# Exploring a minibinder interface with an ArpU family regulator

The target is an ArpU family phage packaging/lysis transcriptional regulator from Bacillaceae, possibly a single domain of it. Its site includes a helical stretch from R32 to L38, the loop residues L39 and P40, and a second helical stretch from A61 to R75.

Target sequence: MLSYLNKQLSKKERKSVIRYMTQYRNLDAIIRSKQMDLLPSHTVDYEEKPSQSVRNFHSEAETFAINVDEIEQYRRVKSRLDIVYDSIKPLQRTIWNESFIDGRYDVDIQVDNDISKRTYYREKNELICIVAECLGFGTN

Starting minibinder, 71 residues: SIAERFLREAEELSKKYKNPEIVKKYVDLFSDIVSNNPEYLSESSKEELFRNFIAALIRKLRRADEESSSQ

Structure prediction before any mutation:
């Protein structure tokens, strides 16, 4: 298990992991909003005006399938993040809530929780690796 | 119910196509959307949603089969 903590994450993968952790409390709302965008309704489409531009008709099923894929990706991420959030160490959960979600500066979190710089960054990096593994990143 | 009807149609598609995991995802999502949005779905809206989901599911299944059997 811990061997995955030493796997290299690409910069793109690391950014994706952090983005999901940052959005964690918003994921249910994002999913619901995207589901509502699939509902048949004239008010849902008022912003682009019946772009009934001819070119849109041929891609309707493909666009719908792409939107379904996106919703399923968010649902899968949400389900896996819930498991991780409930299983990690208390300090790691504090780092998730305060650094990634609330956007607090790392030094302020360290001071408020009486944590050494070395311990804080060790636990923060371990947290990112655990989340990455659970989301399937870093396995190539 | 329309979710039950979707499941039956999706099961028929399962017999024609190789990817049951795609079918399961579409069934679960369709059922969830219908269950969670009753105030936004008239009977005609449910039929339109059903058609959109079926068309998208067929497209996904065809692509997956083409990718697995081409070349």
């Amino acid at each position: 298990m811990l061997s995955y903590l030493n796997k290299q994450l690409s910069k793109k993968e690391r950014k994706s992991v952090i983005r999901y952790m940052t959005q964690y409390r918003n994921l249910d709302a994002i999913i619901r909003s995207k589901q509502m965008d699939l509902l048949p309704s004239h008010t849902v489409d008022y912003e682009e005006k019946p772009s009934q531009s001819v070119r849109n008709f041929h891609s309707e099923a493909e666009t719908f399938a792409i939107n379904v894929d996106e919703i399923e990706q968010y649902r899968r991420v949400k389900s896996r993040l819930d498991i991780v959030y409930d299983s990690i160490k208390p300090l790691q959960r504090t780092i998730w809530n305060e650094s990634f979600i609330d956007g607090r500066y790392d030094v302020d979190i360290q001071v408020d929780n009486d944590i050494s710089k070395r311990t804080y960054y060790r636990e923060k990096n371990e947290l990112i690796c655990i989340v990455a593994e659970c989301l399937g990143f870093g396995t190539n | 119910s329309i979710a039950e009807r979707f499941l039956r149609e999706a099961e028929e598609l399962s017999k024609k196509y190789k990817n049951p995991e795609i079918v399961k995802k579409y069934v679960d999502l369709f059922s969830d959307i219908v269950s969670n949005n009753p105030e936004y779905l008239s009977e005609s809206s449910k039929e339109e949603l059903f058609r959109n989901f079926i068309a998208a599911l067929i497209r996904k299944l065809r692509r997956a089969d083409e990718e697995s059997s081409s070349q």

Every binding verdict here comes from computed structures, and neither the structures nor the outcomes are measured. Each design is built on the best design so far and compared with it.

## Design 1: N52R

Binder N52, in helix 3, rests against target F64. With N52R, the complex is predicted to be about as stable as before. Arginine keeps that contact, apparently without finding a partner for its charge. The starting design stays.

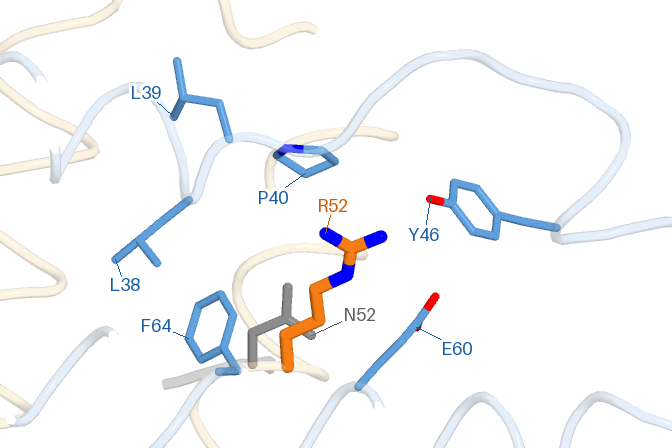
N52R near target P40 and F64, with the old side chain gray, the new one orange and target residues blue. Only one of the repeated predictions is pictured each time, with dashes for its possible hydrogen bonds; the discussion ignores those that don't recur across predictions.

## Design 2: L29F, N52Y and A55L

Binder L29, in helix 2, lies against target Q35, V68, I71 and R75. In helix 3, N52 meets target F64 and A55 grazes target A61. The trio is classed as strongly affinity-reducing in the prediction, and is dropped.

F29 trades target Q35 and V68 for L38 and E72, Y52 hydrogen-bonds to target E60, and L55 reaches target F57. Meanwhile, binder F53 loses target L38 and binder A56 loses target F64. The added bulk may disturb the fit, though no single replacement can be blamed.

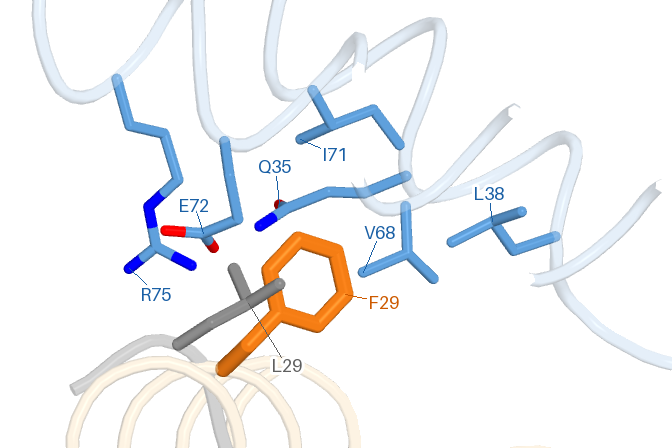
L29F beside target L38, V68, I71 and R75.

## Design 3: L29F, I33F and A56V

Alongside the L29 replacement, this design changes binder I33, which touches target Q35, and A56, which sits against target F64 and A65. The predicted outcome is a large loss of binding, so it is discarded. The binder cannot be placed reliably, leaving no contacts to interpret. Crowding is plausible, since all three side chains grow.

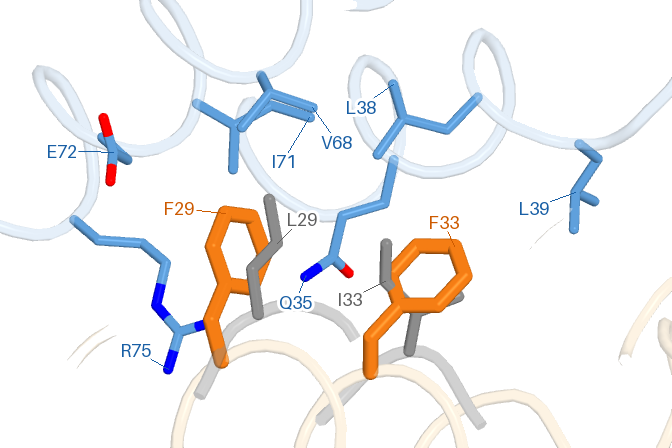
L29F and I33F near target Q35, L38 and I71.

## Design 4: K25R, L41Y and R59M

Binder K25 touches target E72, close to the like charge of target R76. Loop residue L41 meets target L39, while R59 contacts target A61 and forms a salt bridge with E62. These replacements leave the modelled binder no more or less sticky, and none is kept.

R25 only brushes target E72, Y41 retains target L39, and M59 touches its old partners without the salt bridge. That bridge seems dispensable, unless the other changes compensate.

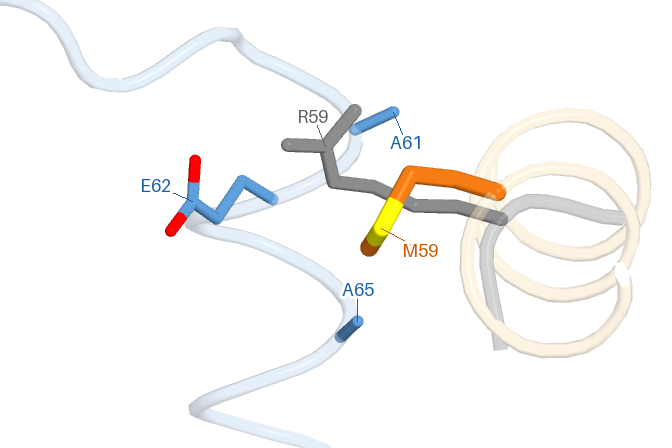
R59M beside target A61, E62 and A65.

## Design 5: N37F

Binder N37, in the loop between helices 2 and 3, touches target L39. With N37F, the complex is expected to be more stable, and this becomes the best design so far.

The ring keeps target L39 and extends across R32, Q35 and M36. Leucine, methionine and the carbon stems of the polar residues offer a greasy surface, which probably suits a hydrophobic side chain better than an amide.

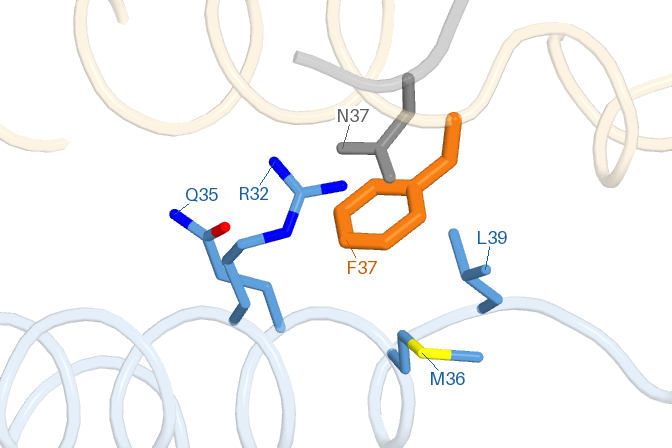
N37F with target R32, Q35, M36 and L39.

## Design 6: L29I, S45E and R59Y

Binder L29 lies among target Q35, V68, I71 and R75, S45 skims target P40, and R59 pairs with target E62. The combination is predicted to be affinity-neutral and is set aside.

I29 contacts target I71, E72 and R75, and E45 meets target P40 and H42. Y59 hydrogen-bonds to target E62 and touches A65, while binder D32 gains a hydrogen bond to target Q35. The new interactions may simply balance those given up.

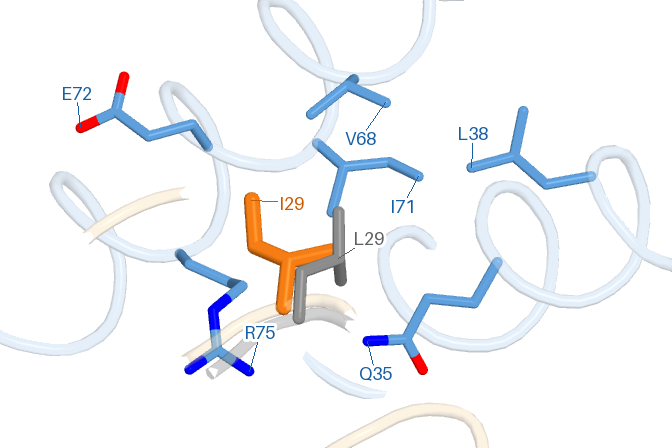
L29I among target Q35, V68, I71, E72 and R75.

## Design 7: L49I

Binder L49, in helix 3, leans on target P40. The computed outcome is a loss of binding, so leucine stays. Isoleucine keeps target P40 and adds L39, which does not explain the decline. Its branch close to the backbone may fit this helical position less well.

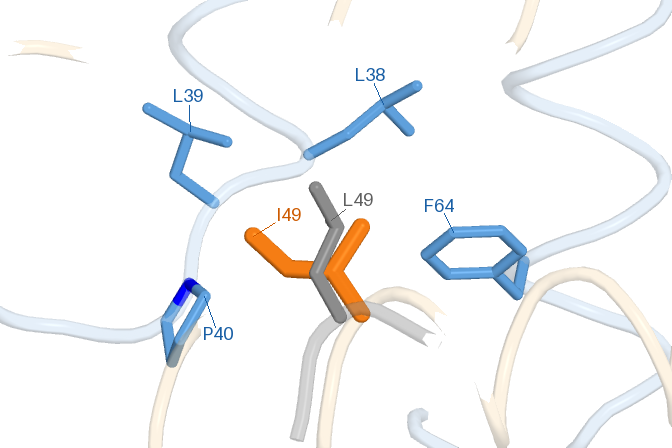
L49I near target L38, L39 and P40.

## Design 8: K25M

Binder K25 rests against target E72. K25M makes the binder about equally sticky in the model and is not adopted. Methionine holds the same contact, and the hydrogen bond from binder D32 to target Q35 appears again. The positive charge seems unnecessary here.

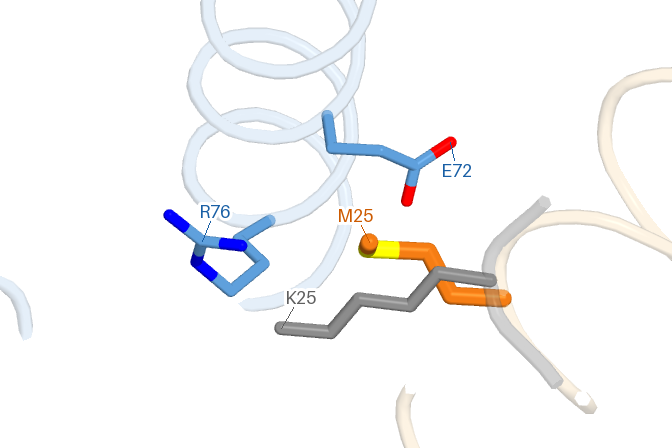
K25M with target E72 and R76.

## Design 9: A56I

Binder A56 faces target F64 and A65. With isoleucine there, the complex is predicted to be less stable, and alanine is retained.

I56 adds target V68, and binder D32 and N36 hydrogen-bond to target Q35. However, binder L29 loses target Q35, V68 and I71. The larger side chain probably acts as a wedge, disrupting contacts on the neighboring binder helix.

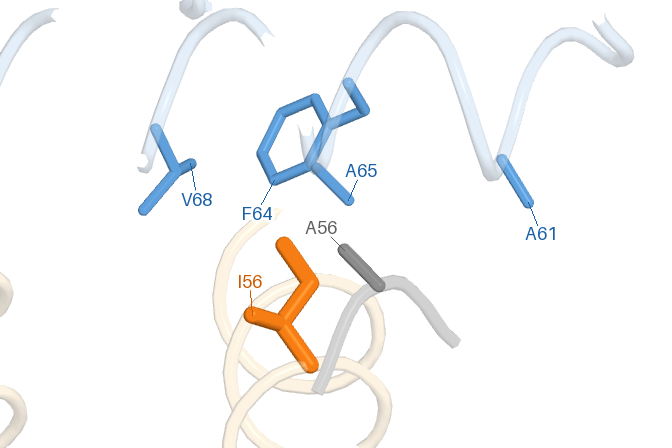
A56I facing target F64, A65 and V68.

## Design 10: L29I

Here the only change is at binder L29, which contacts target Q35, V68, I71 and R75. The prediction classes L29I as affinity-neutral, so it is left out. Isoleucine gives up target Q35 and V68 for E72, and binder D32 bonds to target Q35. This looks like an even trade between similarly sized side chains.

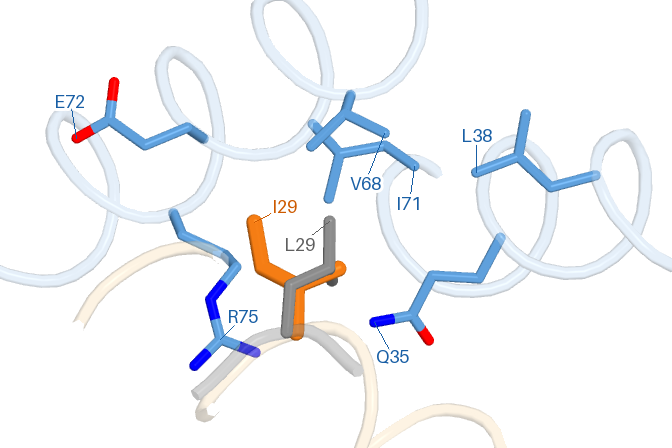
L29I alongside target V68, I71, E72 and R75.

## Design 11: S31A, N52R and R59Y

Binder S31 has no lasting contact with the target, N52 touches target F64, and R59 bridges to target E62. The expected outcome is no real change in binding, and the N37F design stands.

A31 also stays clear of the target, R52 adds target P40, and Y59 again meets target E62 and A65. Its hydrogen bond and ring contacts may roughly replace the salt bridge.

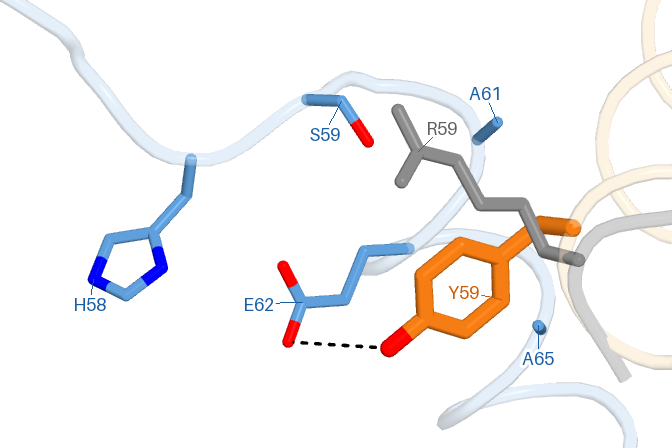
R59Y near target A61, E62 and A65.

## Design 12: L41V

Binder L41 sits against target L39. L41V renders the modelled binder less sticky and is not carried forward.

The shorter valine hardly reaches target L39, and binder F37 loses target R32, Q35 and M36. New contacts, including binder P38 with target M36, evidently do not compensate. Leucine, like the tyrosine tried earlier, may be large enough to brace the loop against the target.

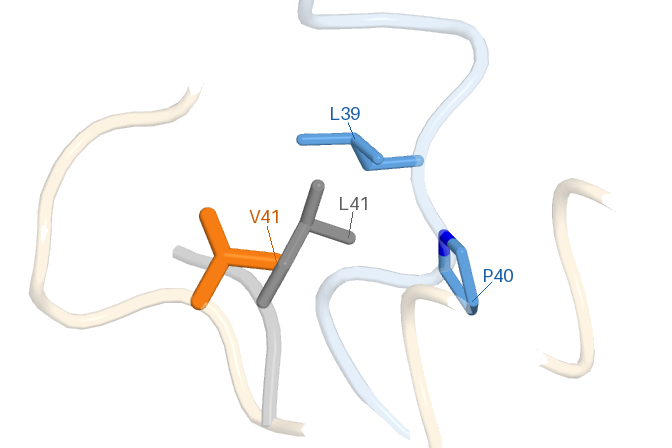
L41V beside target L39 and P40.

## Design 13: D32I

Binder D32, in helix 2, forms a salt bridge with target R75. With D32I, the predicted complex is about as stable as before, so aspartate stays. Isoleucine only grazes target Q35 and R75, and binder L29 loses its contact with R75. The salt bridge apparently contributes little overall.

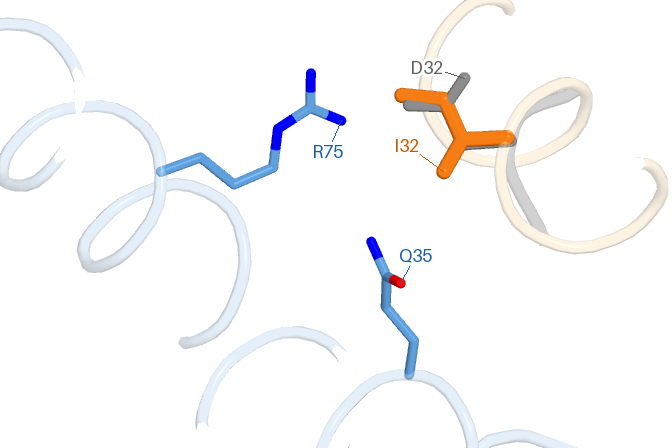
D32I with target Q35 and R75.

## Design 14: K25M, L29I and R59Y

Binder K25 touches target E72, L29 meets target Q35, V68, I71 and R75, and R59 pairs with target E62. Together, the replacements are predicted to be affinity-enhancing. They join N37F in the best design so far.

M25 and I29 both contact target E72, Y59 hydrogen-bonds to target E62 and lies against A65, and binder D32 bonds to target Q35. Each replacement has already appeared, alone or in company, without a predicted gain. Small benefits may add up, but the contacts do not single out a cause.

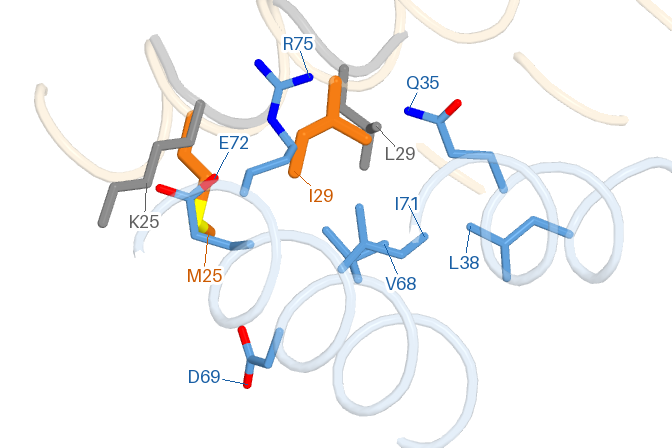
L29I and K25M near target I71, E72 and R75.

## Design 15: F37L

Binder F37 spans target R32, Q35, M36 and L39. The computed outcome of F37L is essentially unchanged binding, and phenylalanine is kept.

Leucine touches only target L39, and the surroundings adjust. Binder N36 gains a backbone hydrogen bond with target R32, and binder P38 and L49 meet target L39, while binder Y40, L41 and L49 lose earlier contacts. Hydrophobic character at position 37 may therefore matter more than the ring's reach.

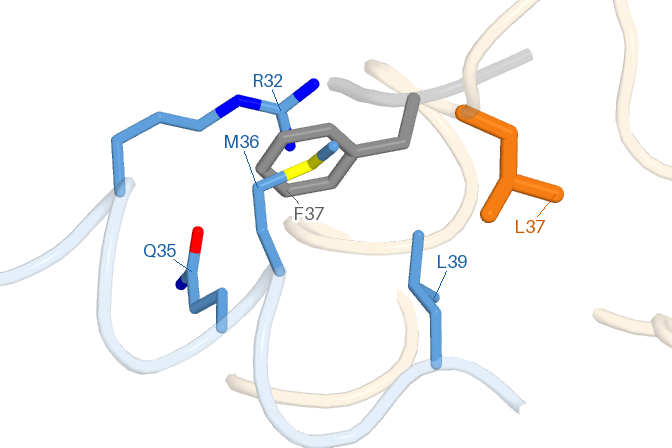
F37L near target R32, Q35, M36 and L39.

## Design 16: Y59F

Binder Y59 lies against target E62 and A65 and hydrogen-bonds to E62. Y59F leaves the binder no more or less sticky in the prediction, so tyrosine remains. Phenylalanine keeps both partners without the hydrogen bond, suggesting that the hydroxyl adds little.

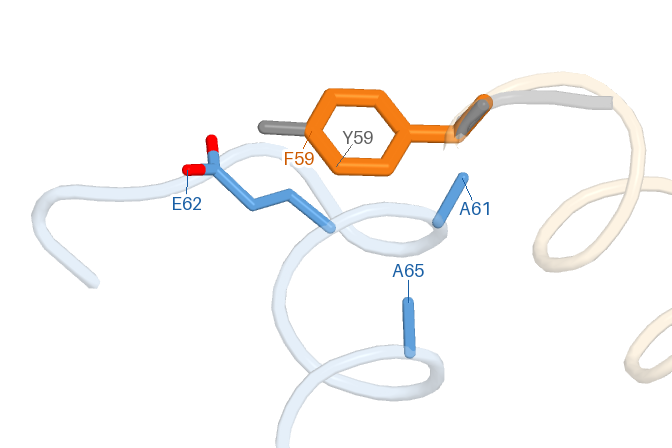
Y59F with target A61, E62 and A65.

## The resulting binder

Design 14 is the best overall, carrying K25M, L29I, N37F and R59Y. It is predicted to bind far better than the starting design, with a confidently modelled interface.

Final sequence: SIAERFLREAEELSKKYKNPEIVKMYVDIFSDIVSNFPEYLSESSKEELFRNFIAALIYKLRRADEESSSQ

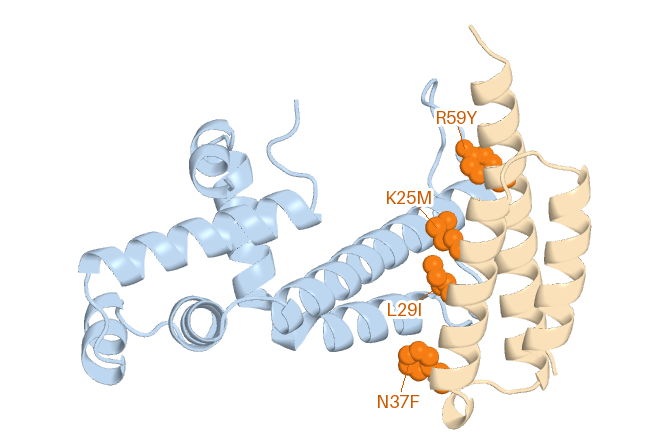
The final complex, with the target pale blue, the binder pale orange and side chains that differ from the start as orange spheres.

## What this target wants from a binder

Around target M36 and L39, the predictions favor hydrophobic cover from the binder's loop: phenylalanine or leucine at 37, beside Y40, and leucine over valine at 41. Against target P40, they prefer leucine to isoleucine at binder position 49.

Along target F64 to R75, they favor a close fit, with a small alanine at binder position 56 and leucine or isoleucine at 29. Binder Y26 and F53 contact target V68, and binder K60 pairs with target D69, though none of these is varied. Methionine at 25 and tyrosine at 59 help in combination with isoleucine at 29, and phenylalanine serves about as well at 59. The salt bridges to target E62 and R75 appear optional.

The main things to avoid are a shortened side chain at binder position 41, extra bulk at 56, and several enlargements at once in sets that include L29F. Added contacts often come at the expense of others, so the predictions favor replacements that preserve the surrounding fit.